The target is a DUF2703 domain-containing protein from Nitrospinaceae.

Target sequence: MKIEFLYFKDCPGYLSTLHSLEKITADLSPRTTIEKIEITSEKQARQYRFLGSPSIRINGRDIEGGEEDLEYGLKCRIYSETGSGMPSEKLIRQALQAAGK

Starting antibody Fv, with heavy (HC) and light (LC) chains each numbered sequentially: VH: EVQLVESGGGVVQPGGSLRLSCAASGFTLSSAYMSWIRQAPGKGLEWVSGIYGGGNKIYYRDSVKGRFTISRDNSRKTLYLQMNSLRAEDTAVYYCARTLDRRSYSLKLDYWGQGTTVTVSS VL: DIVMTQTPLSLPVTPGEPASISCRSNQDLQFDNGNNLLEWYLQKPGQSPRLLIYKASNRYSGVPDRFSGSGAGTDFTLRISRVEAEDVGVYYCMQGFIVRHTFGQGTKVDIK

Predicted starting complex, target first:
Amino acid sequence: MKIEFLYFKDCPGYLSTLHSLEKITADLSPRTTIEKIEITSEKQARQYRFLGSPSIRINGRDIEGGEEDLEYGLKCRIYSETGSGMPSEKLIRQALQAAGK
Amino acid sequence: EVQLVESGGGVVQPGGSLRLSCAASGFTLSSAYMSWIRQAPGKGLEWVSGIYGGGNKIYYRDSVKGRFTISRDNSRKTLYLQMNSLRAEDTAVYYCARTLDRRSYSLKLDYWGQGTTVTVSS
Amino acid sequence: DIVMTQTPLSLPVTPGEPASISCRSNQDLQFDNGNNLLEWYLQKPGQSPRLLIYKASNRYSGVPDRFSGSGAGTDFTLRISRVEAEDVGVYYCMQGFIVRHTFGQGTKVDIK
């Protein structure tokens, strides 16, 4: 299992999201490490196909999956489930549980 | 110059339908977050619906869910609100409003249209 | 829903005097970077609302410096240091924390 955490430091909520991801990962998959990737430029954002800060990918797939925003860039994102700039702990947990099977 | 112009308001009986339009210019509609805000006569502002992301994140206030549909046509640079099963409490001036700032996470409504009036009466 | 409560609902003012409007949220509007996602709007008579203050304390472009915002978490204040006749209208706070925006009831500012 490969976990990537992508963020742009100007967007709020990435520290809280990382804390939640670390806590849930320690609970469900304690041997898995989280790769933290700071996005600092539009070029890097396009290179990583960055959907906005914060983003979590498990085995290369974004945790919201499916109907993704196709606008890549150095930006903040809105999560569909929460209507805010942060994913819920439920979404993170469900994504990790799905990948663990 | 950013401009938002609402149209399509009118007088309808309860249970009727109207389609509101918001013509947008001076920015790329598909890259903006757009909202409908309403104001009943003598009352305050009330958020109704919004379309966010690439158009795949759509939200409604509970009282209009199932009756109202927000959509947009990027080629015509127009935001729509289809209003069905209208009730007397839907009587209001309807504004469209914009959020564009994506780098600092602010859902502020930085531009508003002039509004269009919807009256639901028997 | 995030409930926004404004006080007072009516505020008669004398030109040249300061004015303050309070807004309270039932939920913390502060993100982990210290940003408070609270906005203030003014609706002048016969006009559409327009943005005054965003992120609790930042003046929007073209807004006079007599307007200032303060507060954090759940308690916010809009202050007009010296009220002018053109400042009459209804002031609304709004949470910009989630996309399902909610507004305060409005504060009508009028000349005595």

All structures and binding outcomes here are computed, not measured.

Q: HC Y52, in CDR-H2, packs against target I78. Does Y52L weaken predicted binding to the target?

A: No, it is about unchanged. Leucine also meets I78, so an aromatic ring seems unnecessary. The starting design remains the baseline.

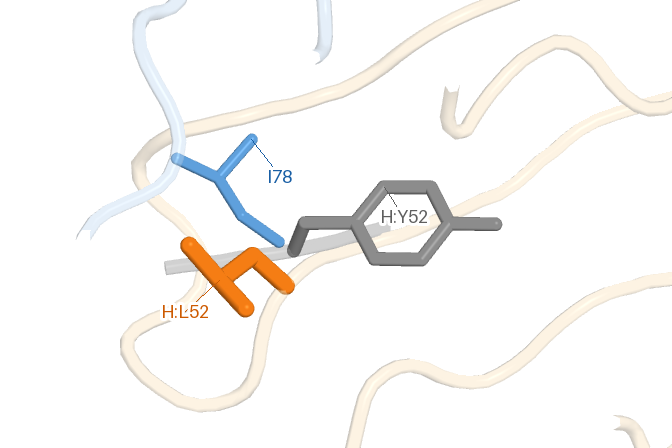
HC Y52L beside target I78, with the old side chain gray, the new orange and target residues blue. In every panel, a dashed line is a polar contact in that particular model; the discussion ignores those that don't recur across predictions.

Q: HC R102, in CDR-H3, lies against like-charged target K75 and hydrogen-bonds to C76, backbone to backbone. LC F31, in CDR-L1, rests on target P12 and M86. Does HC R102Y/LC F31L improve predicted binding?

A: No, it declines sharply. No reliable pose emerges, and this step cannot separate the two swaps.

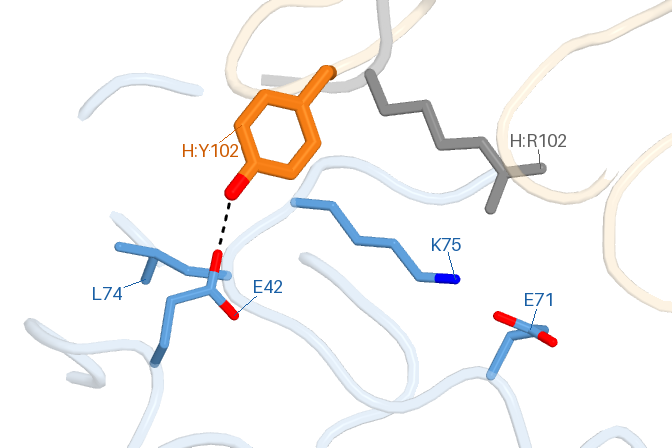
HC R102Y with target E42, E71, L74 and K75.

Q: LC D32, in CDR-L1, hydrogen-bonds to the backbone of target G13, L15 and S16, and to the S16 side chain. Is D32Y predicted to bind tighter or looser?

A: Far looser, with no dependable placement. Aspartate probably caps the exposed backbone NH groups where a target helix begins, which tyrosine cannot mimic.

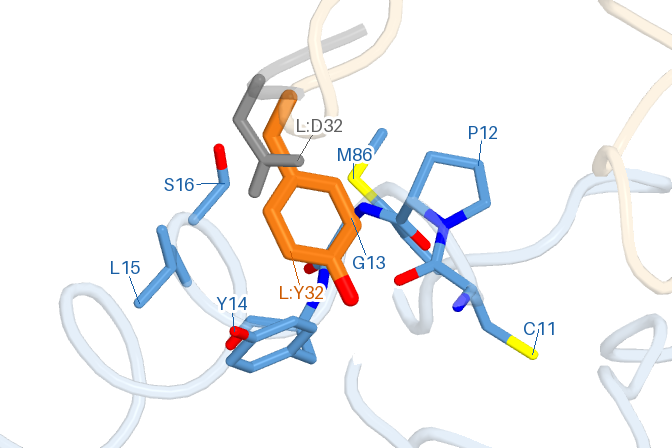
LC D32Y, overlaid on the earlier pose, with target C11 through S16 and M86.

Q: LC V99, in CDR-L3, packs against target I78 and G83 and shares a backbone hydrogen bond with G83. What is the expected effect of V99L?

A: It is expected to diminish binding. Leucine keeps the bond and the I78 contact but stops packing on G83, while HC K57 loses I78. Compact valine seems to fit better.

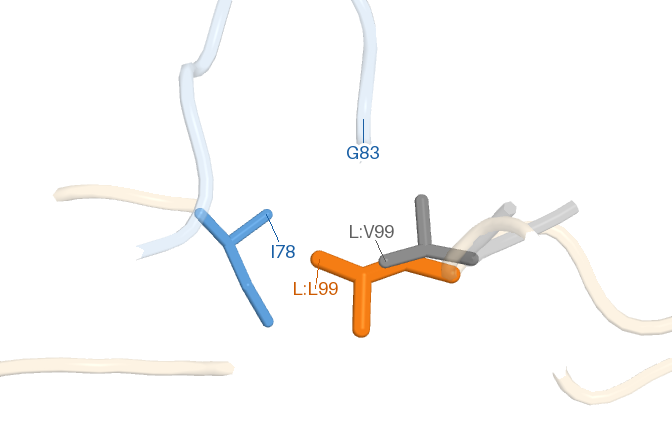
LC V99L with target I78 and G83.

Q: HC G53, in CDR-H2, grazes target D69. Does G53Q weaken predicted binding?

A: Yes, greatly. Glutamine still only brushes D69. HC N56 and K57 gain contact with target E68, but HC Y33 and K57 stop packing on target I78. The loop may need glycine's small size or backbone freedom.

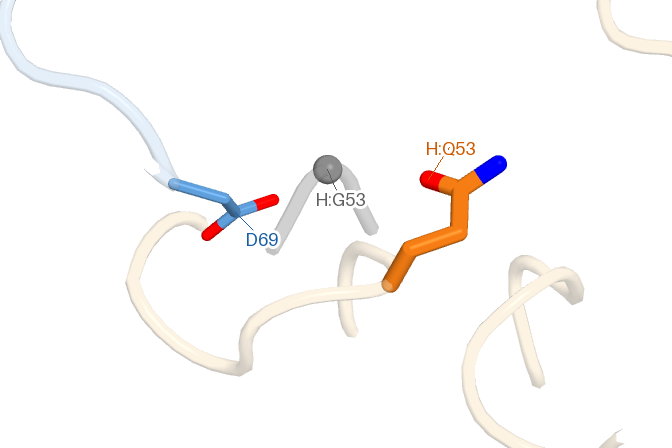
HC G53Q near target D69, with the old binder overlaid on the new pose.

Q: HC G55, in the same loop, has no lasting target contact. Does G55R improve predicted binding?

A: Yes, and it becomes the baseline. Arginine forms a salt bridge with target E68. The loop also resettles, with HC N56 and K57 gaining hydrogen bonds to target S80 and I78, so the charge itself may not be the cause.

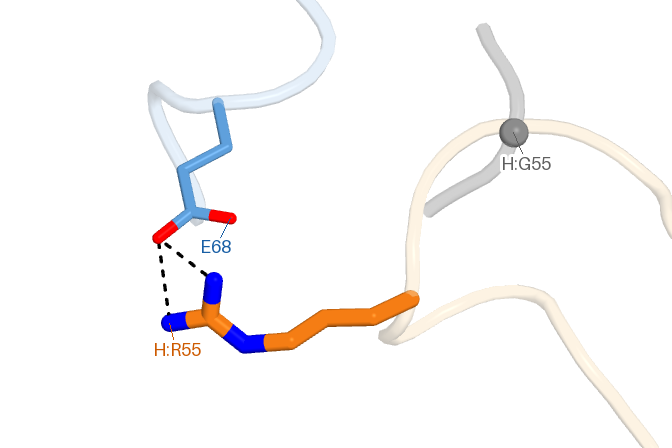
HC G55R near target E68, with the old binder overlaid on the new pose.

Q: HC R103, in CDR-H3, forms a salt bridge with target E42 and lies against L74. Is R103V predicted to bind tighter or looser?

A: Looser. Valine touches target F8 instead, which apparently cannot replace arginine's reach and charge.

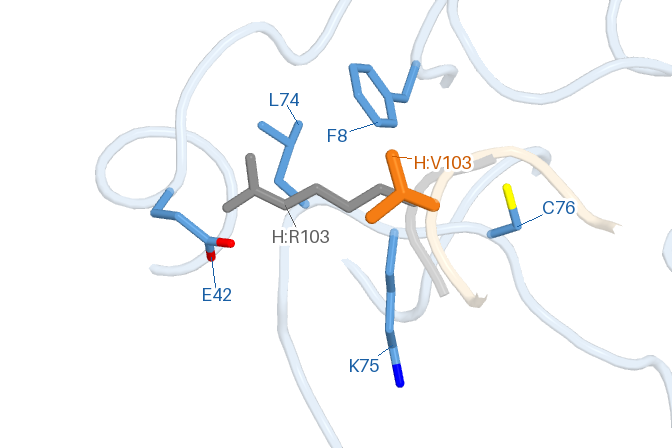
HC R103V with target F8, E42, L74, K75 and C76.

Q: HC S104, in CDR-H3, skims target D10, P12 and C76, while LC F31 packs on target P12 and M86. What is the expected effect of HC S104T/LC F31L?

A: It is expected to enhance binding, and both swaps join the baseline. Threonine touches just as lightly, leucine keeps only P12, and HC R103 gains a hydrogen bond to the target L74 backbone. Neither swap can be credited alone, but leucine's tolerance here points to HC R102Y as the earlier pair's likely problem.

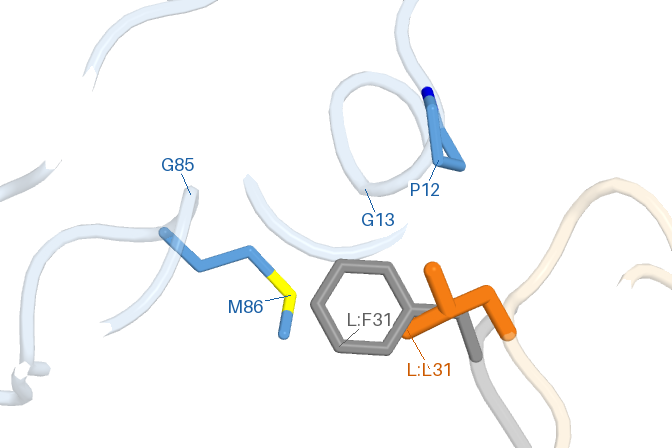
LC F31L with target P12, G13, G85 and M86.

Q: HC R102 now forms a salt bridge with target E71, while LC H101, in CDR-L3, makes no regular contact. Does HC R102Q/LC H101Q weaken predicted binding?

A: Yes, greatly. HC Q102 keeps the backbone bond to target C76 but loses the bridge, and LC Q101 stays off the target. The lost charge is a plausible cause, though the swaps are not separated.

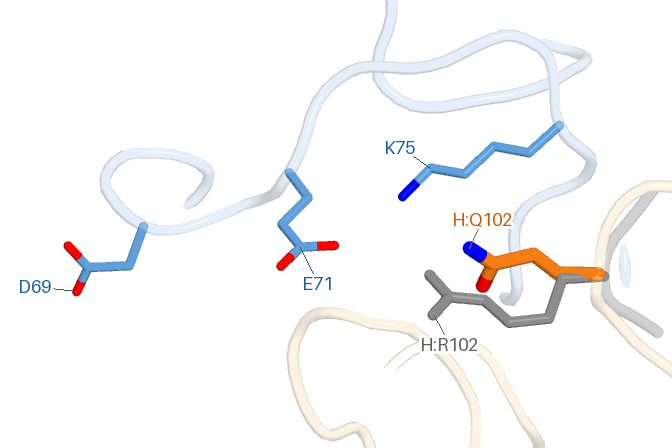
HC R102Q with target D69, E71 and K75.

Q: HC Y59, in CDR-H2, packs on target S80 and G83 and hydrogen-bonds to the S80 backbone. LC N33, in CDR-L1, touches target P12. Does HC Y59I/LC N33Y improve predicted binding?

A: No, it is on a par, so the baseline stays. Isoleucine loses the bond and most contact, while the new tyrosine packs on target Y14 and L15 and hydrogen-bonds to Y14. A gain may offset a loss.

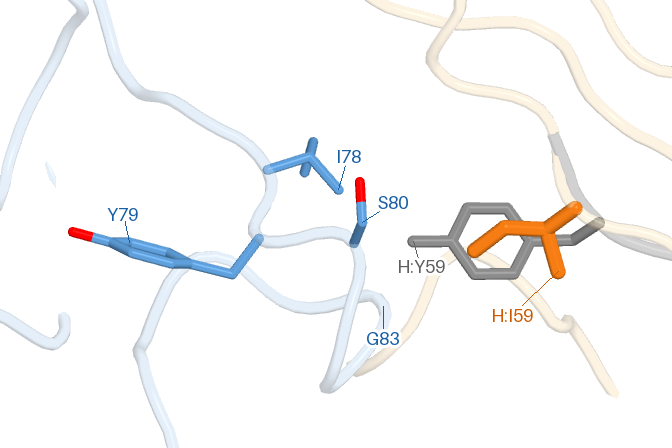
HC Y59I with target I78, Y79, S80 and G83.

Q: LC L37, in CDR-L1, has no consistent target contact. Is L37Q predicted to bind tighter or looser?

A: Tighter, and it joins the baseline. Glutamine also stays off the target, and HC Y105 loses its contacts with target C76 and G85. The contacts do not explain the gain.

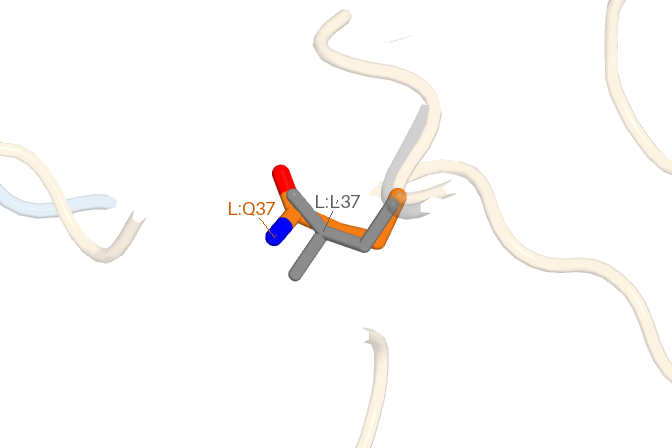
LC L37Q, with no target residue close enough to draw.

Q: HC N56, in CDR-H2, packs on target S80 and hydrogen-bonds to it through its own backbone. What is the expected effect of N56H?

A: Essentially none. Histidine keeps the bond without the packing, suggesting that the packing matters little.

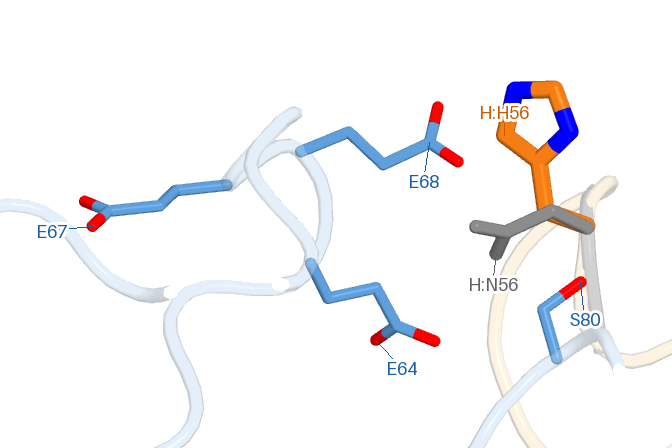
HC N56H with target E64, E67, E68 and S80.

Q: Does HC N56S, a smaller side chain beside target S80, weaken predicted binding?

A: No, it is about the same. The S80 bond persists, and an added backbone bond to target E68 brings no evident benefit.

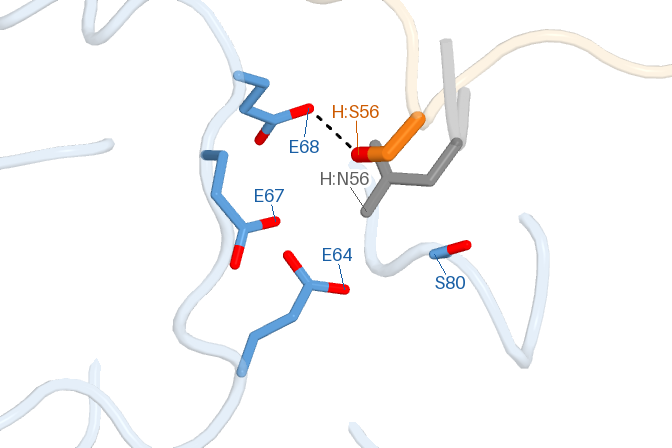
HC N56S with target E64, E67, E68 and S80.

Q: Does HC N56Y, a large ring at that site, improve predicted binding?

A: No, it is level again, and asparagine stays. Every variant keeps the bond to target S80, so this position probably works through its backbone.

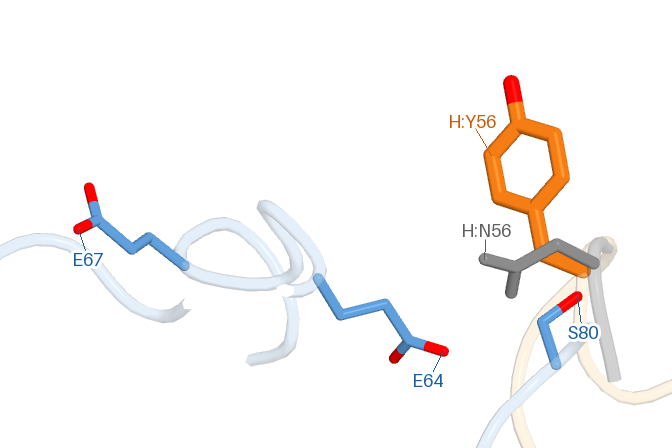
HC N56Y with target E64, E67 and S80.

Q: HC R55 now contacts the target only through a backbone hydrogen bond to E67, and LC N33 touches target P12. Is HC R55P/LC N33D predicted to bind tighter or looser?

A: Neither, so the baseline holds. Proline, which has no backbone NH, loses the bond. Aspartate still touches P12, and HC R103 regains its bridge to target E42. Both positions seem tolerant, unless their effects cancel.

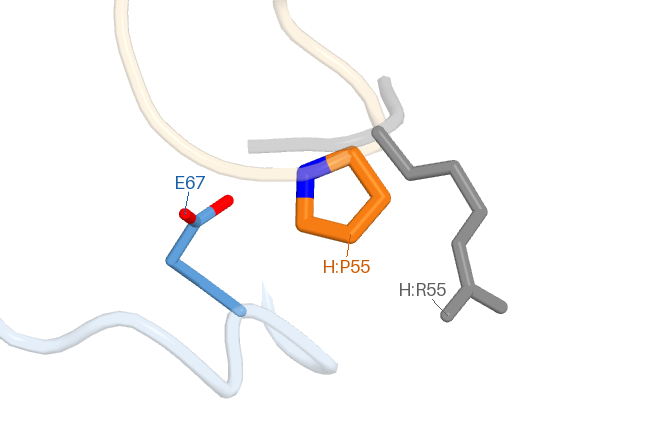
HC R55P near target E67.

Q: LC D32 still hydrogen-bonds to target G13, L15 and S16. What is the expected effect of D32Y on the present baseline?

A: It is expected to diminish binding. This time tyrosine settles against L15 and S16, but all of aspartate's hydrogen bonds vanish. Packing appears to be a poor substitute for the helix cap.

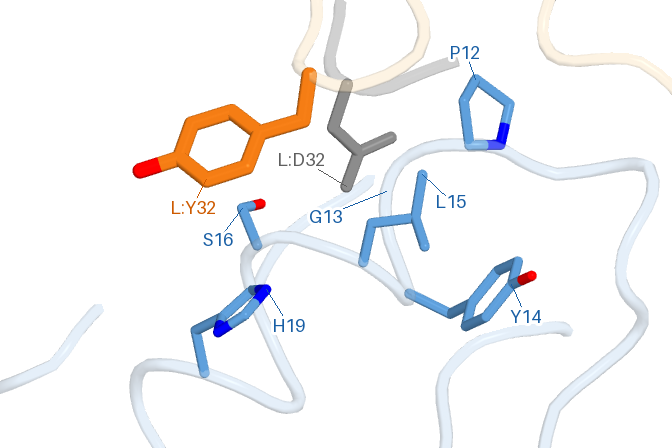
LC D32Y with target P12 through S16 and H19.

Q: LC I98, in CDR-L3, lightly touches target T82, G83 and S84. Does I98L weaken predicted binding?

A: No, it is about unchanged, and isoleucine stays. Leucine makes the same glancing contact, so branching probably matters little here.

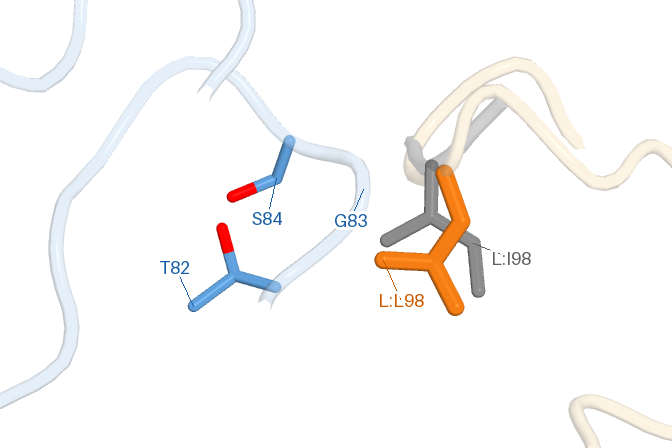
LC I98L with target T82, G83 and S84.

Q: HC R55 retains its backbone bond to target E67. Does R55Y improve predicted binding?

A: No, it is on a par. Tyrosine makes no persistent contact. As proline is also tolerated, the earlier gain may owe more to replacing glycine than to adding charge.

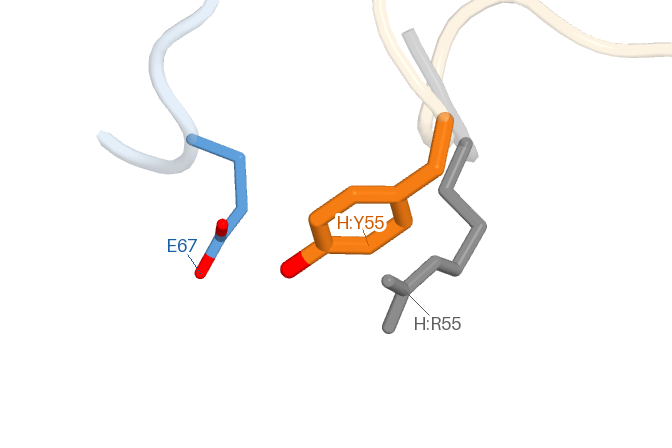
HC R55Y near target E67.

The best design carries HC G55R/S104T and LC F31L/L37Q. It is predicted to bind far better than the starting design, with a confidently modelled interface.

Final sequence: VH: EVQLVESGGGVVQPGGSLRLSCAASGFTLSSAYMSWIRQAPGKGLEWVSGIYGGRNKIYYRDSVKGRFTISRDNSRKTLYLQMNSLRAEDTAVYYCARTLDRRTYSLKLDYWGQGTTVTVSS VL: DIVMTQTPLSLPVTPGEPASISCRSNQDLQLDNGNNQLEWYLQKPGQSPRLLIYKASNRYSGVPDRFSGSGAGTDFTLRISRVEAEDVGVYYCMQGFIVRHTFGQGTKVDIK

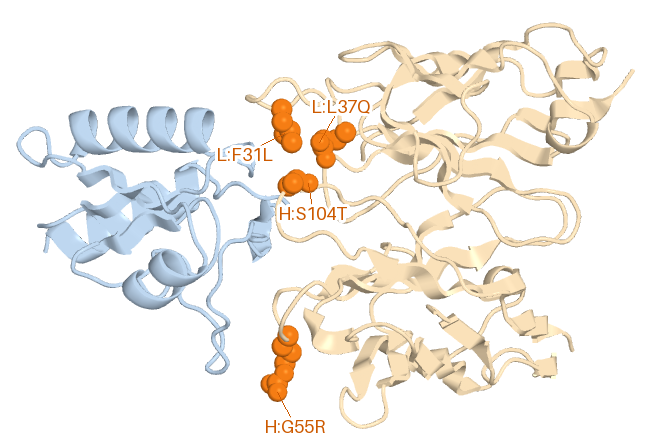
The final complex, with the target pale blue, the binder pale orange and the changed side chains as orange spheres.

The predictions favor aspartate at LC 32 to cap the target's G13 to S16 stretch, and compact valine at LC 99 against target I78 and G83. They favor arginine at HC 103 along target L74 and probably at HC 102 near target E71, although HC 102 was only changed in paired swaps. HC Y33 and K57 cover target I78, HC Y59 meets target S80, and HC Y105 and LC L31 flank target P12. Of these, only HC 59 and LC 31 were varied, and never alone.

The predictions also favor glutamine at LC 37, and threonine at HC 104 together with leucine at LC 31, for reasons that remain unclear. HC 55 does better with arginine than glycine but accepts other residues, while HC 52, HC 56 and LC 98 tolerate the swaps tried. The changes to avoid are trading charged, hydrogen-bonding side chains at LC 32 or in CDR-H3 for mere packing, and adding bulk at HC G53 or LC V99.